# Substitutions at a Minibinder Interface with Nocturnin

Target, Nocturnin from Neoptera: MVALLAILRNRADGKEICIATTHLKARNGALLAALRNEQGKDLLDFVAAAAQDRPVVLCGDFNAEPIEPIYTSVTTHPSIRLASAYATCEGEPPYTTWKVREEGEVRHTIDYIFYSKNKFQVEDVLEFPTGEEIGPGRVPSFNYPSDHFSLVSDLHLNHNVLSPL

Starting design, an 84-residue minibinder and the first baseline: SLRLRVALLPADLFRALFGPPPPPDLGAGDFVVVVFFDEGSEFELVELGPFADEGESPEEVERWRRFFLAGLERRLDSARVRRR

Co-folded model of the target and the binder:
Amino acid sequence: MVALLAILRNRADGKEICIATTHLKARNGALLAALRNEQGKDLLDFVAAAAQDRPVVLCGDFNAEPIEPIYTSVTTHPSIRLASAYATCEGEPPYTTWKVREEGEVRHTIDYIFYSKNKFQVEDVLEFPTGEEIGPGRVPSFNYPSDHFSLVSDLHLNHNVLSPL
Amino acid sequence: SLRLRVALLPADLFRALFGPPPPPDLGAGDFVVVVFFDEGSEFELVELGPFADEGESPEEVERWRRFFLAGLERRLDSARVRRR
Repeated sequence: MVALLAILRNRADGKEICIATTHLKARNGALLAALRNEQGKDLLDFVAAAAQDRPVVLCGDFNAEPIEPIYTSVTTHPSIRLASAYATCEGEPPYTTWKVREEGEVRHTIDYIFYSKNKFQVEDVLEFPTGEEIGPGRVPSFNYPSDHFSLVSDLHLNHNVLSPL
Repeated sequence: SLRLRVALLPADLFRALFGPPPPPDLGAGDFVVVVFFDEGSEFELVELGPFADEGESPEEVERWRRFFLAGLERRLDSARVRRR
């Protein structure tokens, strides 16, 4: 597991945010879901220590659907209070990947933009193309070079966030 | 108050949108993170470092680090990250 972290400091007012990204190992099975959960906990402890009281955006390929333990670990971590930019009252989107394998179509939600709950507001997200817009071969294709869709979120940092978590 | 757009772009799409490709050994499913700020905002970037499990290849960690920094250092017109 690799995580990459940086602080972005606004030169005008000195306000800082932490941007972090990760890519967890892709492997199916209950044992591998437990491994991803342990990696996710280590990731969150590291991010919490490195970011301190700064607002955080943590994003990437978690290789884990929302039912896996790591999703709960991320969204309930005691130090970093994270929410998912794409989550609604109905949950996460139905896919962030959609491809065809020999065994059939594969459609998963495994990519996320998490953000500091109560420090940001989500103003908008980029919707994914529909199955009709994607086409029956799904992705990748000649017109789209990846089997993962882009995630895009517009965030607004609350101006009253002066006390870090 | 600060407004930002965070784009998690597949690496192959990032190459197609933003210039000459990085080395061809970027894997499928790798992402580049691009952050857009309000027009006229200027930011300093301070790397906190990579965190990697002991079994990760140093060469792969450095490759991911370079793309992470490249994504964050891009000053992109938000119109180029299309709503779709």

Every structure, contact and ranking described here was computed by a predictive model, and none has been tested at the bench.

## Strands 2 and 3 and the loop beyond

The first mutant, G29D/V46D/E56V, was inferior to the baseline by the score. In the loop after binder strand 3, E56 had hydrogen-bonded to the backbone of the target's M1, formed a salt bridge with its K25 and covered its V2. V56 only grazed M1. On strand 3, D46 kept the backbone pairing with the target's I7 and added a salt bridge to R9, while D29 came close to the target's D147, a like charge. The lost E56 contacts may have contributed, since valine cannot pair with a lysine, but the substitutions were not separated. The baseline stayed as it was.

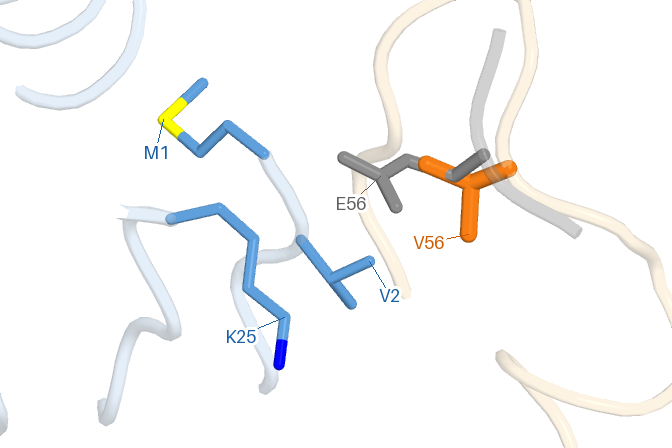
Close-up of E56V, with the old side chain in gray, the new one in orange and target residues M1, V2 and K25 in blue. These views use one predicted model apiece and draw its polar contacts as dashes; only those that persist from model to model count as bonds in the text.

V33A/A52I was also predicted to diminish binding, and it was set aside. V33, on strand 2, had rested against the target's T21 and C59; A33 made only slight contact with them. On strand 3, I52 gained contact with the target's M1, A3 and F46, but nearby L48 lost its backbone pairing and side-chain contact with L5. The smaller side chain at 33 may have cost some hydrophobic contact, which the larger one at 52 did not make good.

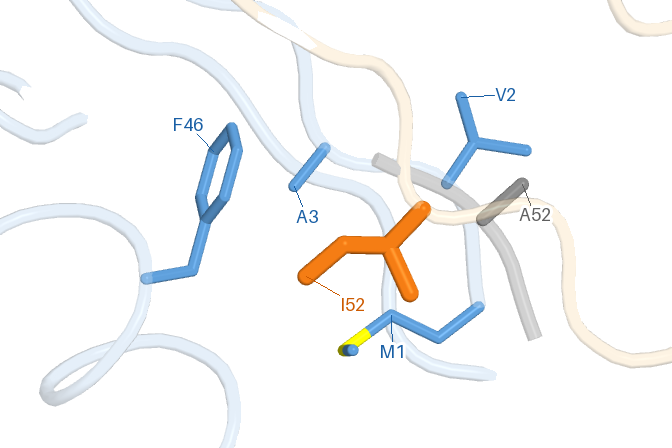
Close-up of A52I beside target residues M1, V2, A3 and F46.

## The N-terminus, strand 2 and helix 2

For S1G/F31H/P50I, predicted binding was improved, and this mutant became the baseline. At the N-terminus, S1 had hydrogen-bonded to the target's H156; G1 used its backbone to bond both H156 and H159. On strand 2, F31 had lain against the target's D61, D111 and H148, whereas H31 hydrogen-bonded to T21 and touched H23 and G60. I50, on strand 3, reached the target's L4, which P50 had hardly met. Histidine, being polar, probably suits these surroundings better than phenylalanine, though the gain belongs to the three substitutions together.

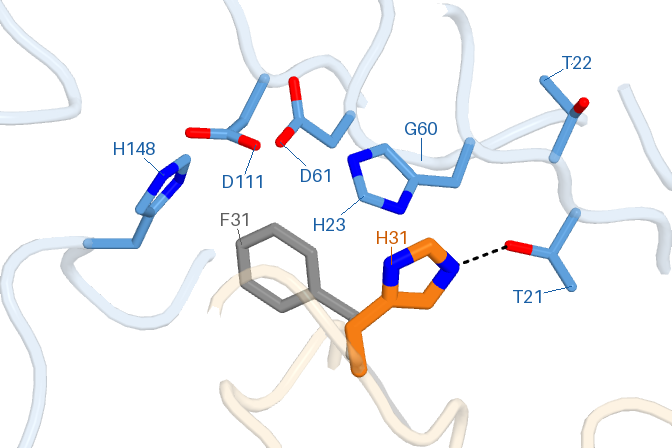
Close-up of F31H among target residues T21, T22, H23, G60, D61, D111 and H148.

D12P/W64R was superior to the new baseline by the score and replaced it. At the start of helix 1, D12 had touched the target's P145; P12 touched both P145 and S146. On helix 2, W64 had covered the target's V2, L4 and H23. R64 gave up L4 but kept the other two and added a hydrogen bond to H23. H31 also moved, exchanging its bond to T21 for contact with D61 and H148. The new polar contact at 64 may have helped, but the share of each substitution is unknown.

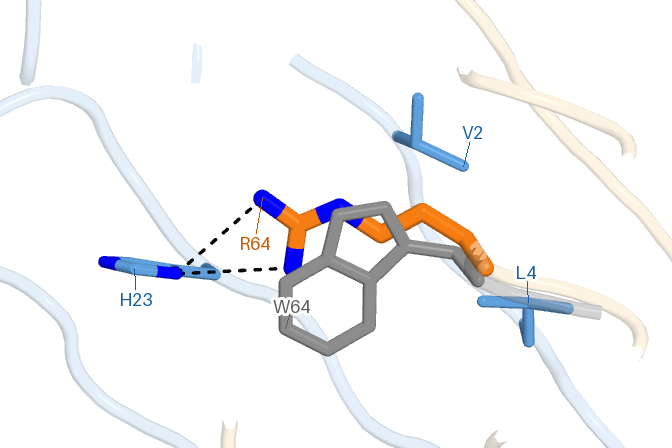
Close-up of W64R near target residues V2, L4 and H23.

E47F/R64A/F68V was predicted to diminish binding severely, so the baseline was kept. On helix 2, F68 had filled a patch formed by the target's L4, L5, A6, I19 and T21, and V68 reached only L4. A64 lost the hydrogen bond to H23 and the contact with V2, touching L4 instead. On strand 3, F47 held its backbone pairing with I7 and added contact with L5. The smaller side chains on helix 2 probably left much of the target's surface uncovered.

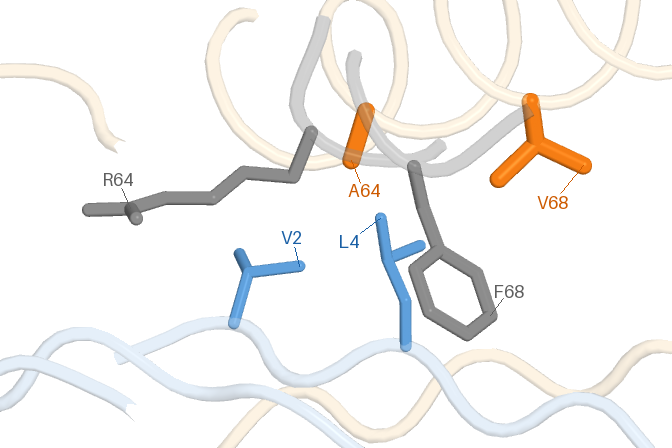
Close-up of F68V and R64A near target residues V2 and L4, with the old binder laid onto the new pose.

## Strand 3 and the chain ends

With G49F/G55S, predicted binding was unchanged, and the baseline stood. G49 had met the target only through backbone pairing with L5. F49 kept that and spread over the target's L5, I7, F46 and A50. In the following loop, S55 came just within reach of M1. Elsewhere, D53 lost its hydrogen bond to the target's Q39 and V33 its contact with T21, which may have offset the added aromatic surface.

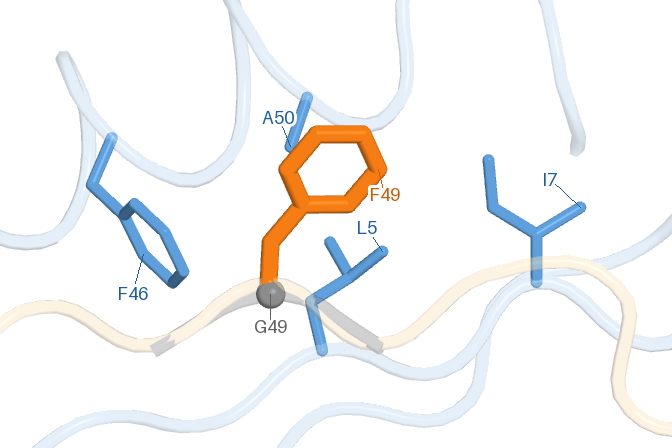
Close-up of G49F among target residues L5, I7, F46 and A50.

L13V/V46E ranked level with the baseline, which was retained. On helix 1, the shorter V13 kept the target's Y144 but lost P145. E46 preserved the backbone pairing with I7 and the contacts with I7 and R9, though it sat close to the target's E16, a like charge. Neighboring E44 lost its salt bridge to R9, while R83 gained one to D124. These small gains and losses may have balanced.

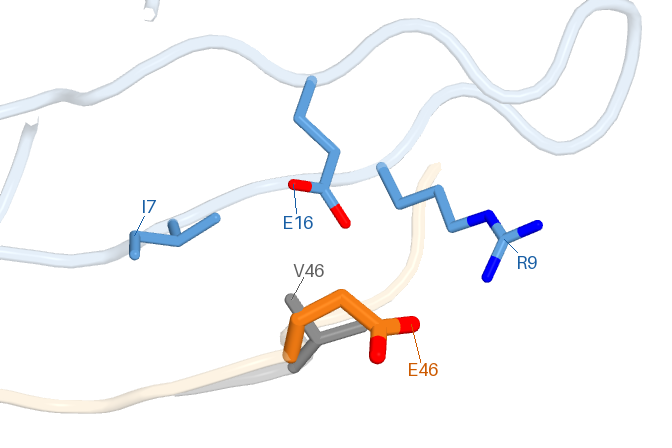
Close-up of V46E near target residues I7, R9 and E16.

L2V/G49F/R83P left predicted binding unchanged as well, and nothing was carried forward. Near the N-terminus, V2 reproduced L2's backbone pairing and contact with the target's L157. F49 again covered I7, F46 and A50 while keeping its pairing with L5. Position 83, at the end of helix 2, had no steady contact before or after. The added aromatic surface at 49 again brought no predicted benefit.

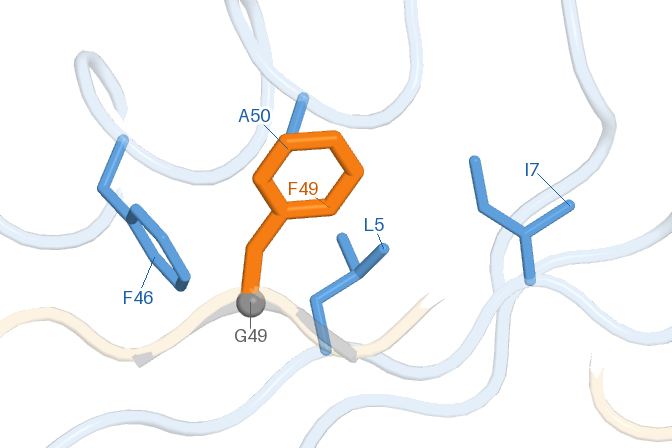
Close-up of G49F in the L2V/G49F/R83P mutant, with target residues L5, I7, F46 and A50.

## Strand 1 and its neighbors

P10Y/R64K was neither better nor worse than the baseline by the score, so the baseline remained. At the end of strand 1, P10 had rested on the target's S146, H148, F149 and S150. Y10 hydrogen-bonded to D111 and H148, stayed against H148 and F149, and bonded S150 through its backbone. K64 kept R64's hydrogen bond to H23 and its contact with V2. H31, however, lost D61 and H148, a possible counterweight to tyrosine's new polar contacts.

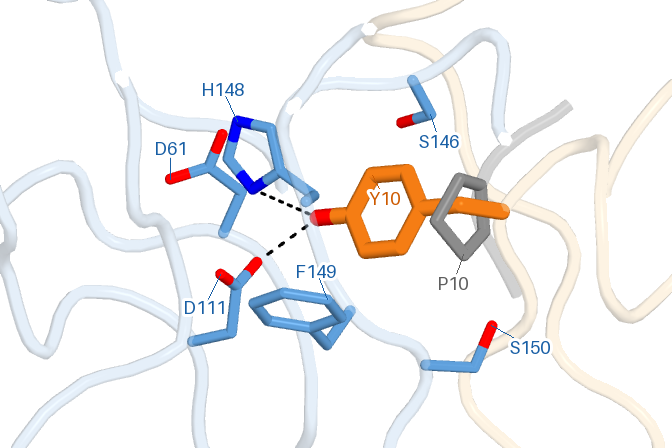
Close-up of P10Y among target residues D61, D111, S146, H148, F149 and S150.

R3Q/L9Q/E44R was far inferior by the score and was dropped. On strand 1, R3 had formed a salt bridge with the target's E123; uncharged Q3 kept only the contact with H156. Q9 gained a hydrogen bond to S150. On strand 3, E44 had paired with R9 through the backbone and formed salt bridges with R9 and R11. R44 lost all of these and faced R11 with a like charge. The whole binder also shifted on the target, perhaps partly because of that repulsion.

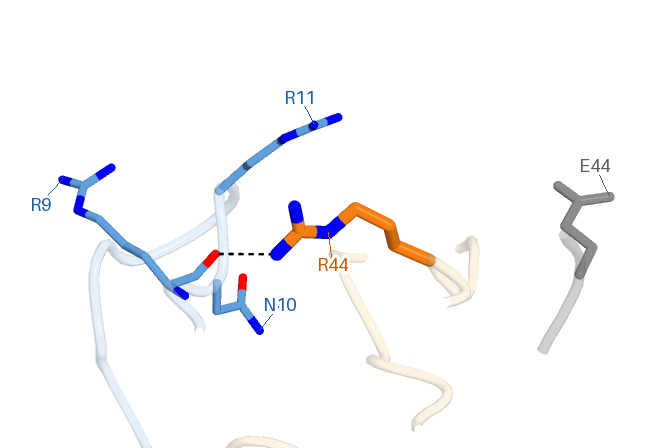
Close-up of E44R near target residues R9, N10 and R11, with the old binder laid onto the new pose.

R5K/V6F/G29L brought a large drop in predicted binding, and the baseline was kept. K5 retained R5's salt bridge to the target's D154 and its contact with V152. F6 kept V6's backbone pairing with S153 and its contact with V57, and added I19 and L155. L29 newly covered V2, T21 and T22. Yet L4 lost its contacts with F120 and L155. The bulkier F6 may have disturbed strand 1, but the contacts do not really account for so large a drop.

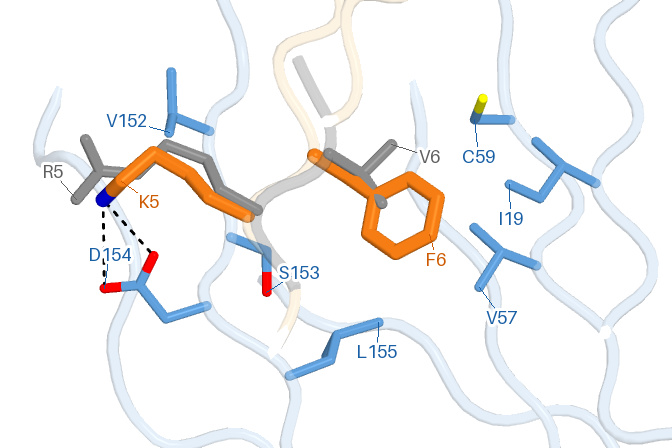
Close-up of V6F and R5K among target residues I19, V57, C59, V152, S153, D154 and L155.

## Strand 3 beside R9 and R11

L2V/V46E matched the baseline in predicted binding and did not displace it. V2 again held L157 as leucine had. E46 kept its pairing with I7 and its contact with R9, close to the like-charged E16, and E44 lost its salt bridge to R9. Nearness to both a positive and a negative residue may leave glutamate with little net effect here.

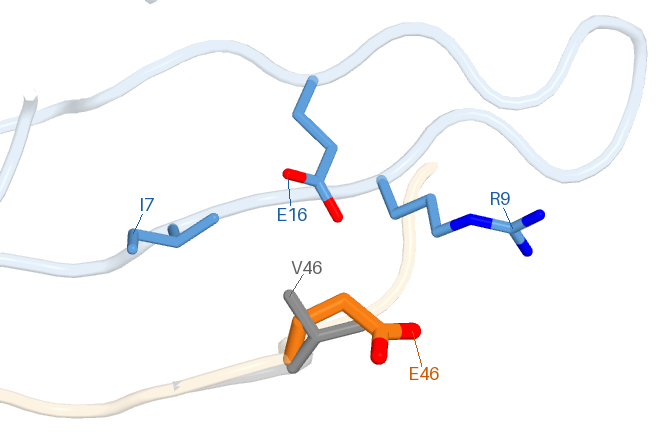
Close-up of V46E in the L2V/V46E mutant, with target residues I7, R9 and E16.

For E44I/V46E, the prediction was again no change, and the baseline stayed. I44 kept the backbone pairing with R9 and the contact with R11 but, being uncharged, lost both salt bridges. E46 formed a salt bridge of its own with R9, still near E16. That replacement may have made up for part of the loss at 44.

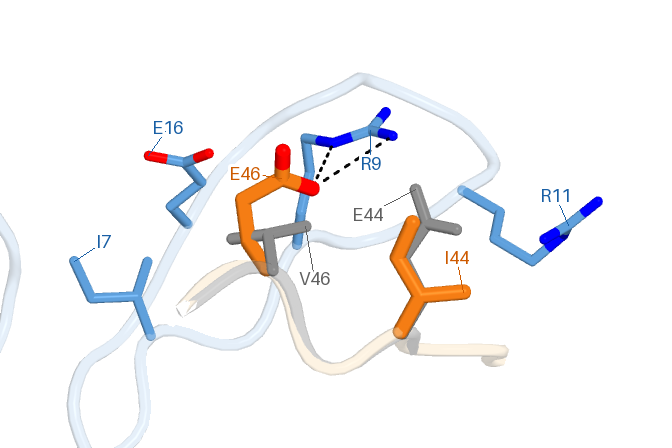
Close-up of E44I and V46E near target residues I7, R9, R11 and E16.

V46A/R75Y scored on a par with the baseline, which was not replaced. A46 preserved the backbone pairing with I7 and the contacts with I7 and R9, despite its smaller size. On helix 2, R75 had only brushed the target's L8, and Y75 had no steady contact. With so little altered, an unchanged prediction is unsurprising.

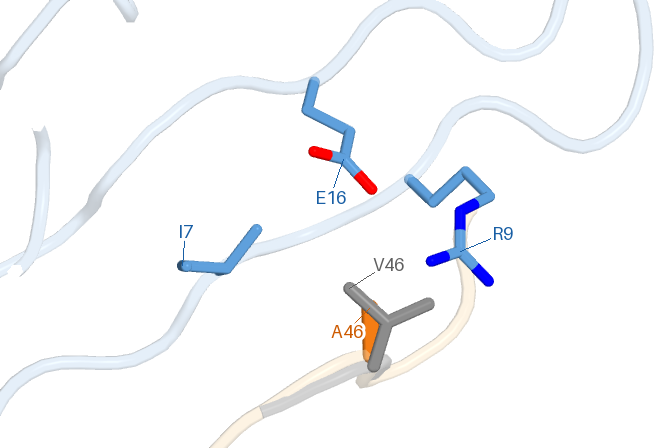
Close-up of V46A near target residues I7, R9 and E16.

A7L/E44A/R75Y likewise left predicted binding unchanged, and the baseline was kept. On strand 1, L7 settled against the target's V152, which A7 had only skimmed. A44 kept the backbone pairing with R9 but lost the salt bridges to R9 and R11 and the contact with R11. The backbone pairing that remained may matter more here than the charges.

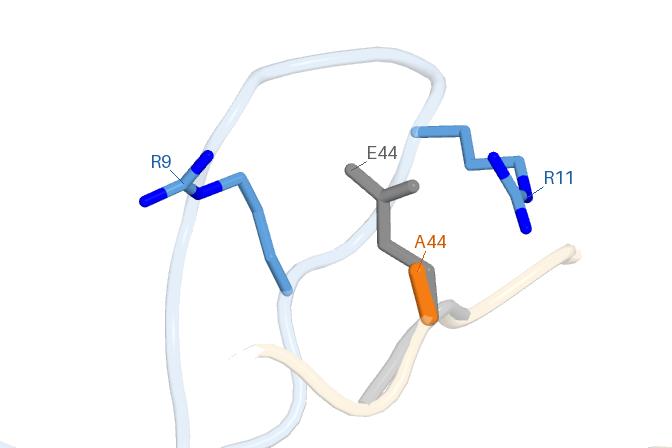
Close-up of E44A near target residues R9 and R11.

## The final design

The best design overall was the D12P/W64R mutant, which also carried S1G, F31H and P50I. It was far superior to the starting design by the score.

Final design: GLRLRVALLPAPLFRALFGPPPPPDLGAGDHVVVVFFDEGSEFELVELGIFADEGESPEEVERRRRFFLAGLERRLDSARVRRR

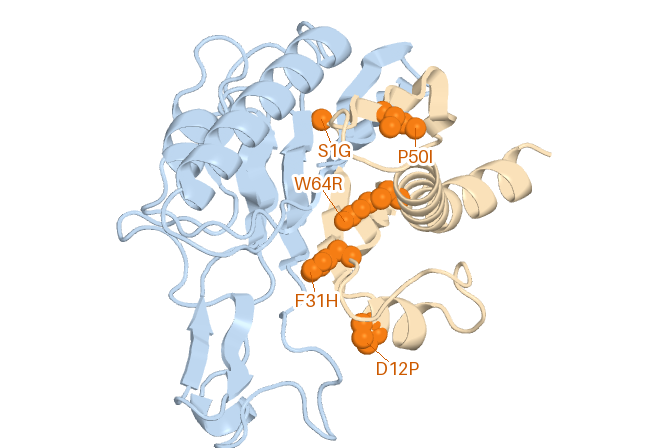
The whole final complex, with the target in pale blue, the binder in pale orange and the side chains that differ from the start as orange spheres.

## What Nocturnin wants from a binder

The predictions favor a binder whose strands 1 and 3 pair through their backbones with the target's two edges, L151 to L157 and M1 to R9. Between them, position 68 calls for a large aromatic side chain over L4, L5, A6, I19 and T21, and position 33 for valine rather than alanine. Position 64 favors arginine or lysine, which can hydrogen-bond to H23, and histidine at 31 was part of an improvement. Acidic E56 near K25 and basic R3 near E123 look worth keeping. All of these lessons come from combined substitutions and remain tentative.

Other positions seem forgiving: 2 accepted valine, 10 tyrosine, 46 alanine or glutamate, and 49 phenylalanine, all without predicted gain. Position 44 tolerated alanine and isoleucine, so its salt bridges appear dispensable, but a positive charge facing R9 and R11 is best avoided. Caution is also due with phenylalanine at 6 and with aspartate or leucine at 29, which appeared only in mutants predicted to bind less well.